# A minibinder along the strands of a WD40 protein

An aspartate sits among leucines, a glycine and a phenylalanine, a negative charge in otherwise greasy company. It belongs to our target, a WD40 repeat domain-containing protein from Actinomadura madurae.

Target sequence: MGPAPPPPGRRLRGHAAEIRAIAFSPSGRRLATAGLDRTVVVWDAARRSKWAVLTGHSDVVLGLDFSRDDRTLLSSGGDQTITAWDLDLRRAAATVSALR

Starting binder, 78 residues: MSEEEKLKRKVLFGEAKKLLLELGFSEEEAEEFAEKFVKSYFSKSEYKEAFNPKTGLVVEAEGSSFWISKKDEKELLQ

Folding the sequences together gives this model.
Amino acid sequence: MGPAPPPPGRRLRGHAAEIRAIAFSPSGRRLATAGLDRTVVVWDAARRSKWAVLTGHSDVVLGLDFSRDDRTLLSSGGDQTITAWDLDLRRAAATVSALR
Amino acid sequence: MSEEEKLKRKVLFGEAKKLLLELGFSEEEAEEFAEKFVKSYFSKSEYKEAFNPKTGLVVEAEGSSFWISKKDEKELLQ
């Protein structure tokens, strides 16, 4: 087993399978999680609640990171794509094939 | 690092930077963001935890769920 969890807080569920990527936005207002269920979930960190569910990847998501201004999230994984998500609109802005 | 992994890093970086430039990021912003993204993509030992120093929030993933708490209140003293 891993280390004991931090002091009692809220366990947050939003994925149907193992989480494989996690990142805070630079401001700390958002948290992104993603993994084996092929979804990216963006959370309101203060409210500890889902803010957006971003779908479109066809395989595991392994990489996540936010732009410095909190407005763009990059994701990538086993479907060999990179997707940039527009977080103001909460949807994909662009997807390219990568890792071929 | 394996030769296969080196190639994957180069391709991922190149495609991420290209995508960001097309979205209007400056050369410097695109390079910085792409480099950070590639580093996190291949840093598998750190996917279970995240820490934000501005807020003191720490996250720990376990399976399909995670916990979120403040690190500074107790762990710094113990």

That aspartate is target D65. The binder covers it and nearby strands with two helices, while its own three strands meet the region around target L12, I19 and F24. Every structure here is computed, and every gain, loss or tie is an estimate rather than a measurement.

Each trial edits the parent sequence, meaning the best binder so far, and is compared with it.

## The helices and the loop at position 64

Q: Are L19V and F37Y expected to increase affinity?

A: No, a decrease is expected. In helix 1, L19 spans target I82, A84, A94 and V96, whereas the shorter valine reaches only V96. In helix 2, F37 lies across target G63–D65 and L74–S76, and tyrosine keeps only S76. Either loss of cover could be responsible.

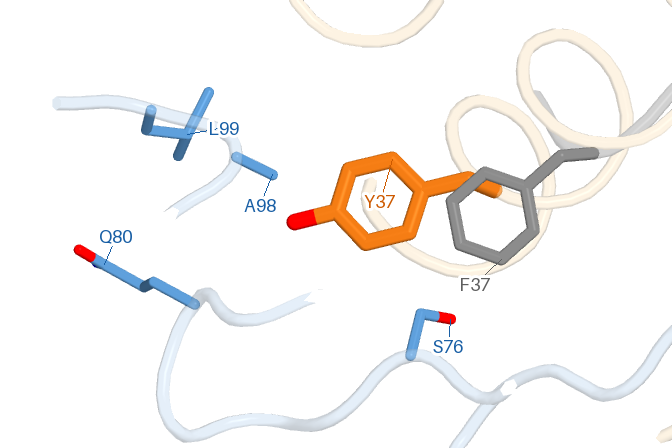
F37Y near target S76, Q80, A98 and L99, with the old binder overlaid on the new pose (old side chain gray, new orange, target blue). Each close-up shows one of several predicted models, with close polar atoms joined by dashes; the discussion ignores those that don't recur across predictions.

Q: Would E15K and S64N raise or lower predicted binding?

A: Neither, most likely. Loop residue N64 keeps serine's contacts with target H15 and A17 and adds a hydrogen bond to H15's backbone. In helix 1, K15 fits more closely against target S97 and A98 but brings positive charge near R100. The effects may cancel.

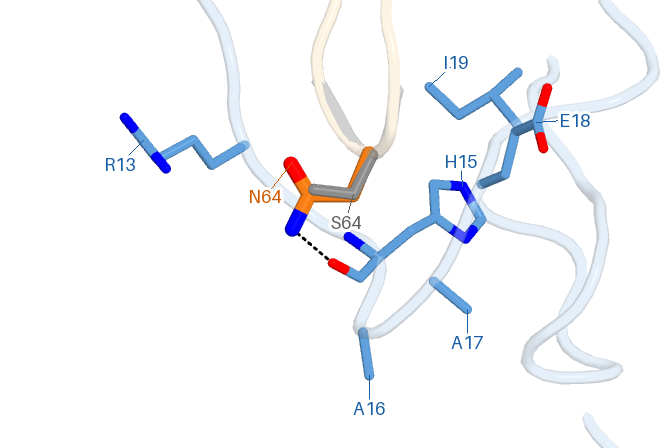
S64N beside target H15, A16 and A17.

Q: Plainly, do F25M, F37W, Y41F and S65L help or harm?

A: They harm predicted binding badly, and the complex cannot be modelled reliably. The original residues span the interface: F25 meets target S67 and T72, F37 and Y41 flank S76, and S65 touches R11 and R13. No single edit can be blamed.

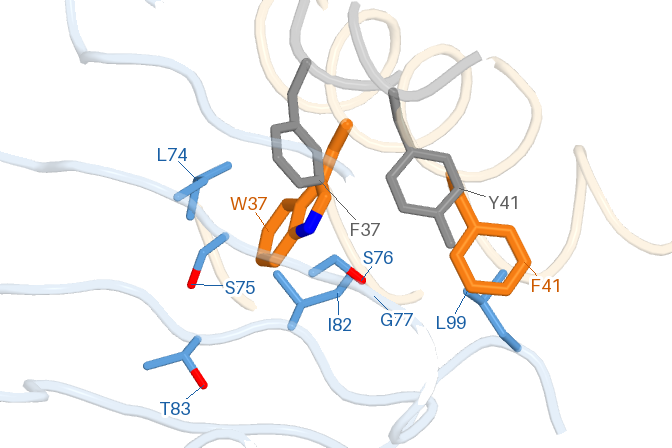
F37W and Y41F overlaid on the earlier pose, near target L74, S76 and I82.

Q: Better, worse or tie for L20I, K36N, F37Q and E60L?

A: A predicted tie. I20 still touches target L74, and N36 trades lysine's salt bridge to target D65 for a hydrogen bond. Q37 covers less than phenylalanine but hydrogen-bonds to target S76 and L74's backbone, which may compensate. Position 60 makes no lasting contact either way.

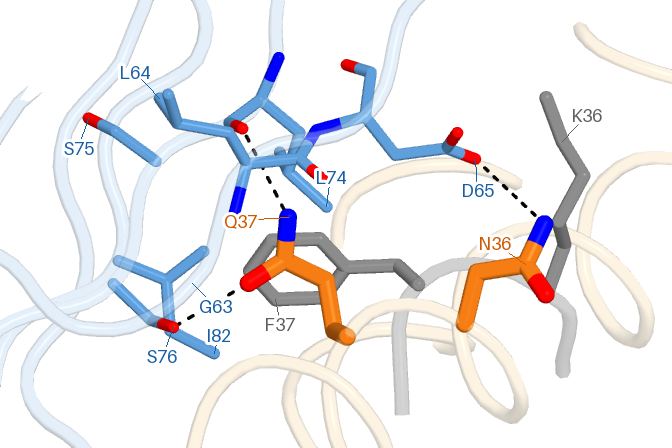
F37Q and K36N near target D65, L74 and S76.

Q: Do L12I and S69D improve predicted binding?

A: No, they are roughly neutral. Position 12 in helix 1 swaps one hydrophobic partner, target I82, for another, L99. Position 69 only grazes target R48, even as aspartate.

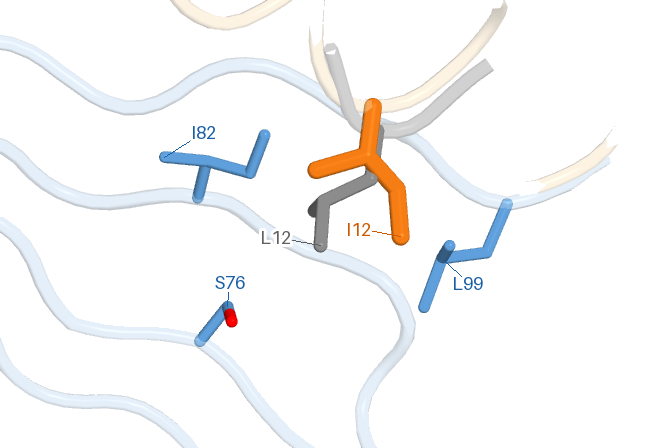
L12I near target S76, I82 and L99.

Q: What is the expected outcome of K8E and S64N?

A: Likely improved, and both join the parent sequence. N64 again bonds to target H15's backbone. Position 8 in helix 1 has no lasting contact, though nearby V11 now meets target R100. Replacing lysine with glutamate might suit that positive neighbourhood, but neither edit is tested alone.

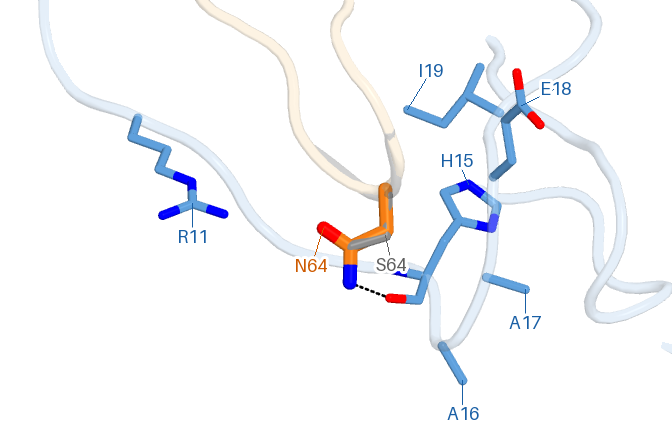
S64N near target H15, A17 and I19.

## The hydrophobic patches under the helices

Q: Are L19W and F51Y expected to increase affinity?

A: No, a large decrease is expected. W19 gains target T95 but loses A84, and binder L12 comes off target I82. Position 51 in strand 1 only brushes target F24 either way, so tryptophan's bulk is the likelier cause.

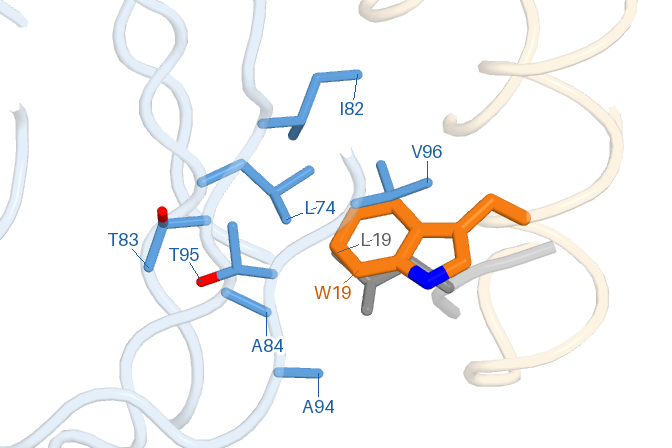
L19W among target I82, A84, A94 and V96.

Q: Would L19M, E32D, F33Y and W67F raise or lower predicted binding?

A: Lower it, most likely by a lot. M19 loses target I82 and A84. In helix 2, the shorter D32 gives up a salt bridge to target R68, while Y33 adds hydrogen bonds to the backbone of target F66 and R68. F67 keeps tryptophan's contact with target R11. The losses seem to outweigh the new bonds.

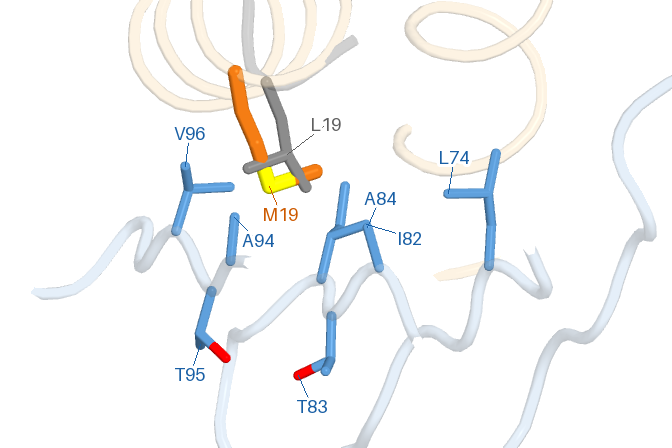
L19M near target I82, A84, A94 and V96.

Q: Do L20W, F37Y, S40V and L57Q help or harm?

A: They are predicted to harm greatly, and the binder shifts. W20 leaves target L74 for A84 and V96, as L19 loses A84 and A94. Y37 moves toward target I82 and A98, with V40 touching the vacated G63 and S76. In strand 2, Q57 trades hydrophobic contact with target F24 for a bond to A45's backbone.

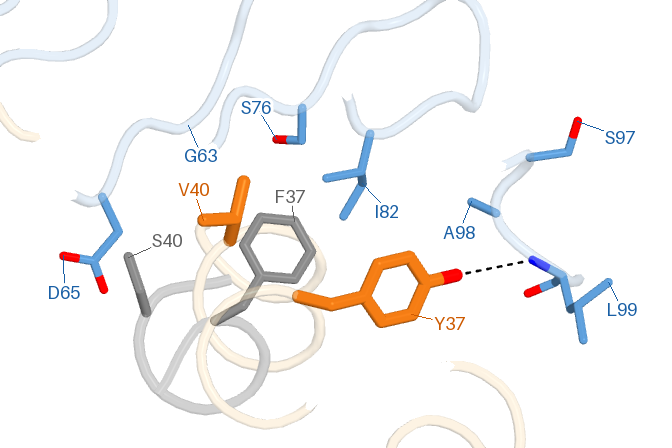
F37Y and S40V near target G63, S76, I82 and A98, with the old binder overlaid on the new pose.

Q: Better, worse or tie for F37M, S40L, A50P and W67Y?

A: Far worse in the prediction, with no dependable placement of the binder. The edits remove F37's ring, enlarge a marginal contact near target D65 and alter the residues facing target F24 and R11. Proline may also distort strand 1, but there are no reliable contacts to check.

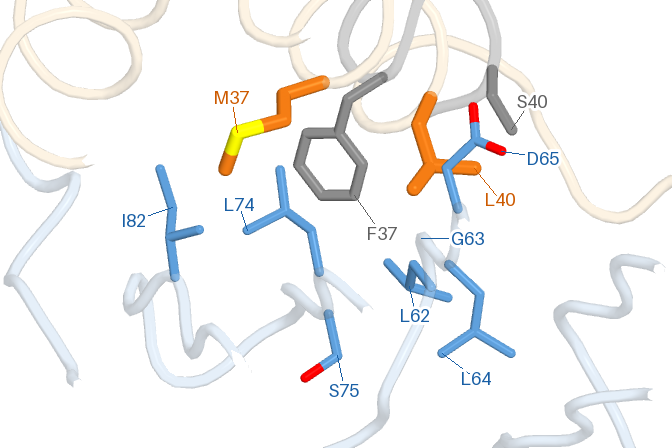
F37M and S40L overlaid on the earlier pose, near target G63, D65 and L74.

## The polar borders and the end of the target chain

Q: Do Y47R and N64F improve predicted binding?

A: No, they make it worse. Loop residue Y47 rests against target R20, while arginine, sharing R20's charge, finds no stable partner. F64 touches target A16 and A17, but its ring cannot make asparagine's hydrogen bond to H15.

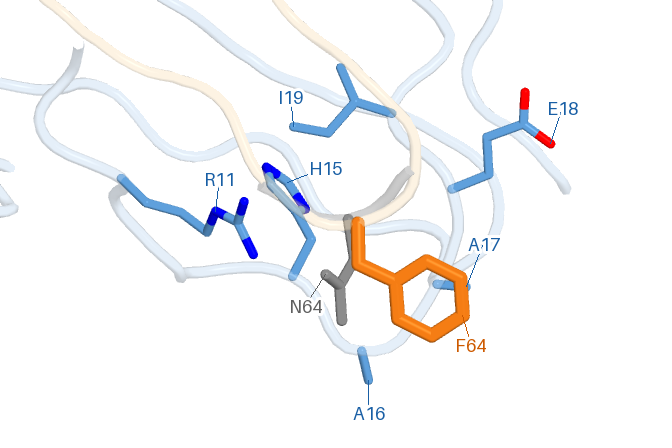
N64F near target H15, A16 and A17.

Q: What is the expected outcome of K36E and F37W?

A: Likely much impaired. E36 forms a salt bridge with target R68 but puts negative charge beside D65, lysine's former partner. W37 gains target I82 and a bond to L74's backbone while leaving G63 and L64. Repulsion and bulk could both contribute.

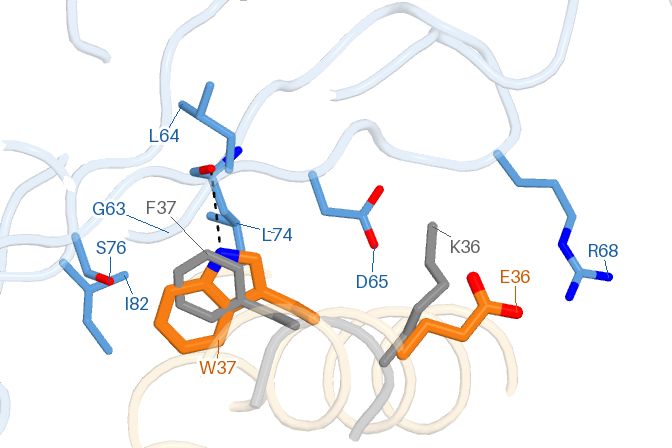
F37W and K36E near target D65, R68, L74 and I82.

Q: Are L12F and E15N expected to increase affinity?

A: Yes, an increase is expected, and both enter the parent sequence. F12 keeps target I82 and extends to S76, A98 and L99. N15 hydrogen-bonds to the backbone of target S97 and A98, which glutamate only skimmed. Broader cover and an amide facing exposed backbone are both plausible reasons.

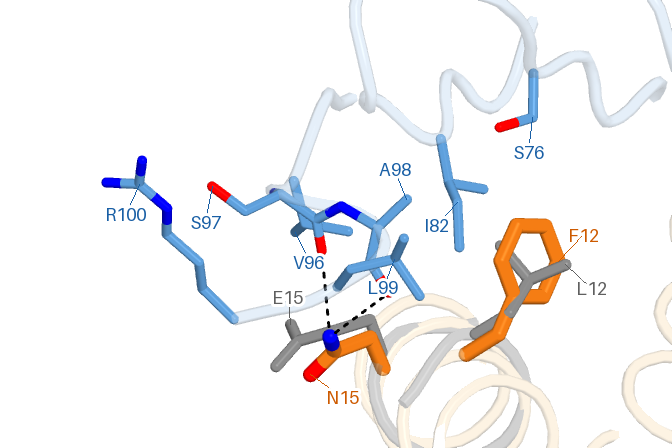
E15N and L12F near target I82, S97, A98 and L99.

Q: Would N52G and N64F raise or lower predicted binding?

A: Lower it, most likely. Glycine in strand 1 gives up N52's contact with target F24 and its bonds to the backbone of S25 and P26. F64 leaves target H15 and A17 for E18. Both edits remove an amide that seems to anchor the binder.

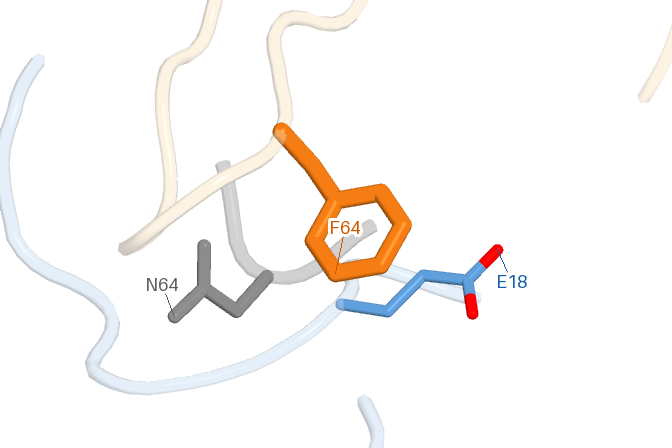
N64F beside target E18, with the old binder overlaid on the new pose.

## Around the aspartate

Q: Do L19F, F33K, Y47P and W67N help or harm?

A: They help predicted binding, and all four pass into the parent sequence. F19 keeps leucine's partners, including target A84, and adds T95. K33 still touches target L74 while forming a salt bridge to D65 and a bond to F66's backbone. P47 gives up target I19 and R20, and N67 moves from target R11 to G9. The first two look most useful, though none is isolated.

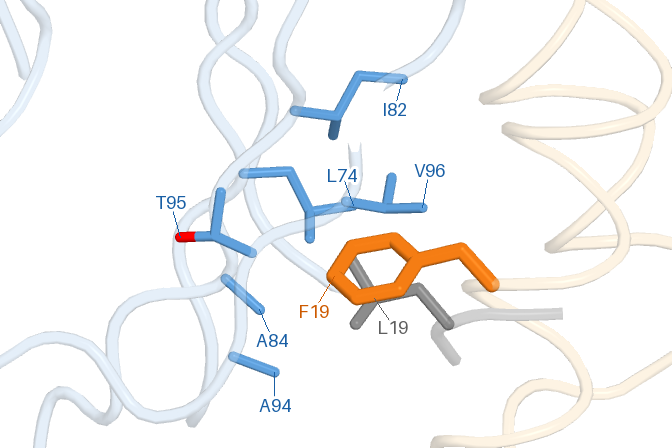
L19F among target I82, A84, A94, T95 and V96.

Q: Better, worse or tie for F25R, K33V, F37I and N67D?

A: Predicted to be far worse. R25 and D67 form salt bridges with target D65 and R11, respectively. However, R25 leaves target L74, V33 loses both L74 and the bridge to D65, and I37 retains only L74. The new charge pairs apparently cannot repay those losses.

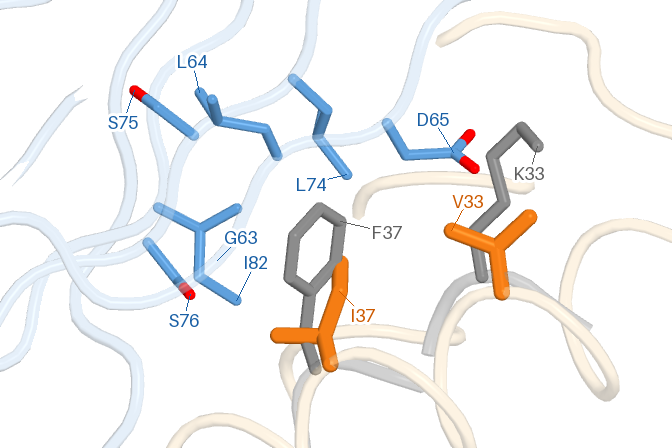
F37I and K33V near target G63, D65 and L74.

Q: Do A16N and F37R improve predicted binding?

A: No, they make it much worse. R37 bridges to target D65 but abandons L74. In helix 1, N16 presses against target I82, which binder F12 loses. Polar groups may be costly beside these hydrophobic side chains.

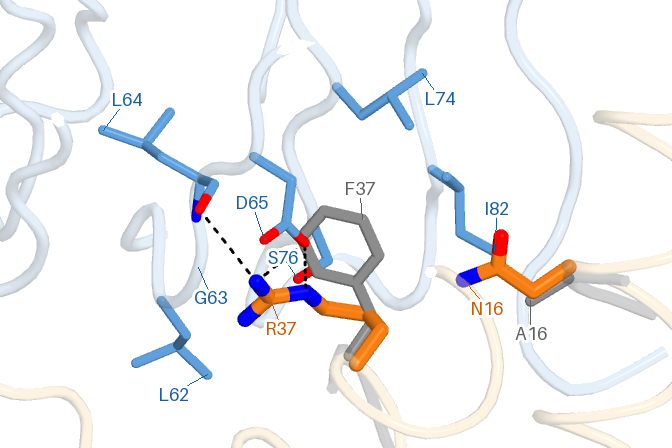
F37R and A16N near target D65, L74 and I82.

## The binder's strands

Q: What is the expected outcome of E28K, F51P, N52Y and S65Y?

A: Likely impaired, with the binder repositioned. K28 loses helix 2's glutamate bridge from that position to target R68, and P51 loses a faint touch on target F24. Y52 and Y65 move to the target's N-terminal prolines, giving up hydrogen bonds to S25, P26 and R11 that may have aligned the strands.

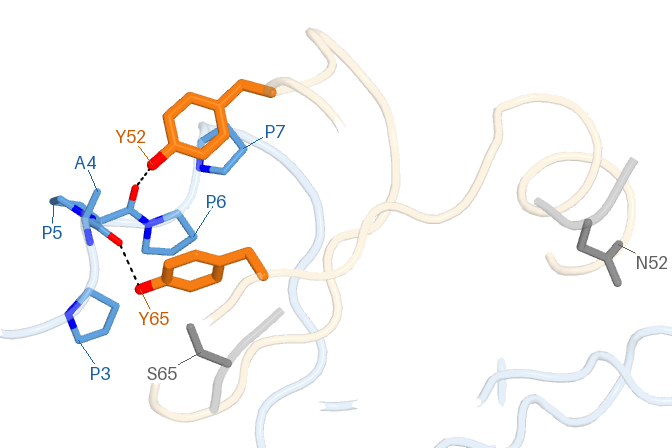
S65Y and N52Y near target P5, P6 and P7, with the old binder overlaid on the new pose.

Q: Are T55G and S65P expected to increase affinity?

A: No, a decrease is expected, and the binder changes position. G55 loses threonine's loop contact with target G28. P65 touches target L31 instead of R11 and R13. Proline lacks both serine's hydroxyl and a backbone NH, which may explain the lost bonds to R11.

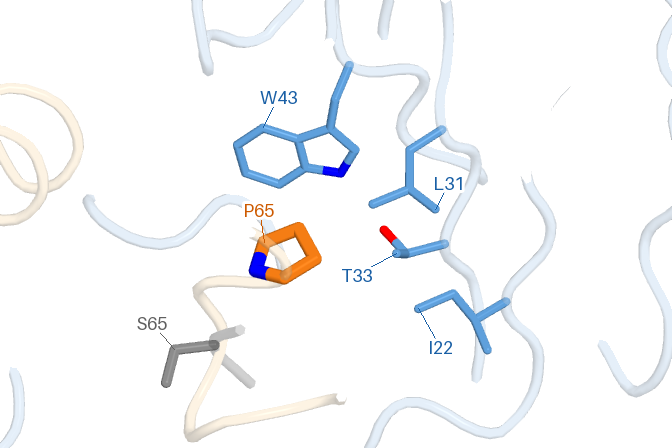
S65P near target I22, L31 and W43, with the old binder overlaid on the new pose.

## What this target wants

The best design carries K8E, L12F, E15N, L19F, F33K, Y47P, S64N and W67N. It is predicted to bind far better than the start, with a confidently modelled interface.

Final sequence: MSEEEKLERKVFFGNAKKFLLELGFSEEEAEEKAEKFVKSYFSKSEPKEAFNPKTGLVVEAEGNSFNISKKDEKELLQ

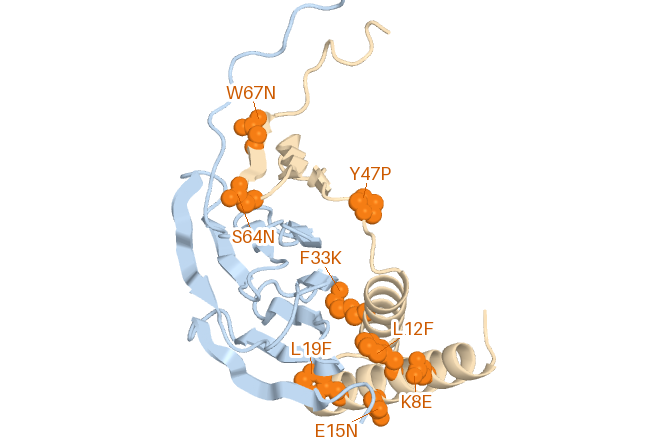
The final complex, target pale blue and binder pale orange, with side chains changed from the start as orange spheres.

Since edits come in groups, these preferences are inferences. On helix 1, the predictions favor phenylalanine at 12 against target I82 and L99, and at 19 across the patch from I82 to V96. Valine, methionine and tryptophan at 19 all lose target A84 and appear in variants that fare worse. Asparagine at 15 suits the target's exposed backbone at A98.

On helix 2, they favor F37 over target G63 and L74; glutamine is the only replacement seen in a tie. Lysines at 33 and 36 complement target D65, and glutamates at 28 and 32 complement R68.

Along the strands, they favor N52, N64 and S65 for hydrogen bonds to the target's backbone. Hydrophobic L57, V59 and F66 stay against the surface formed by target L12, F24, L31 and W43.

The predictions argue against negative charge beside target D65, bulky rings or proline in place of those polar anchors, and salt bridges gained at the expense of hydrophobic cover.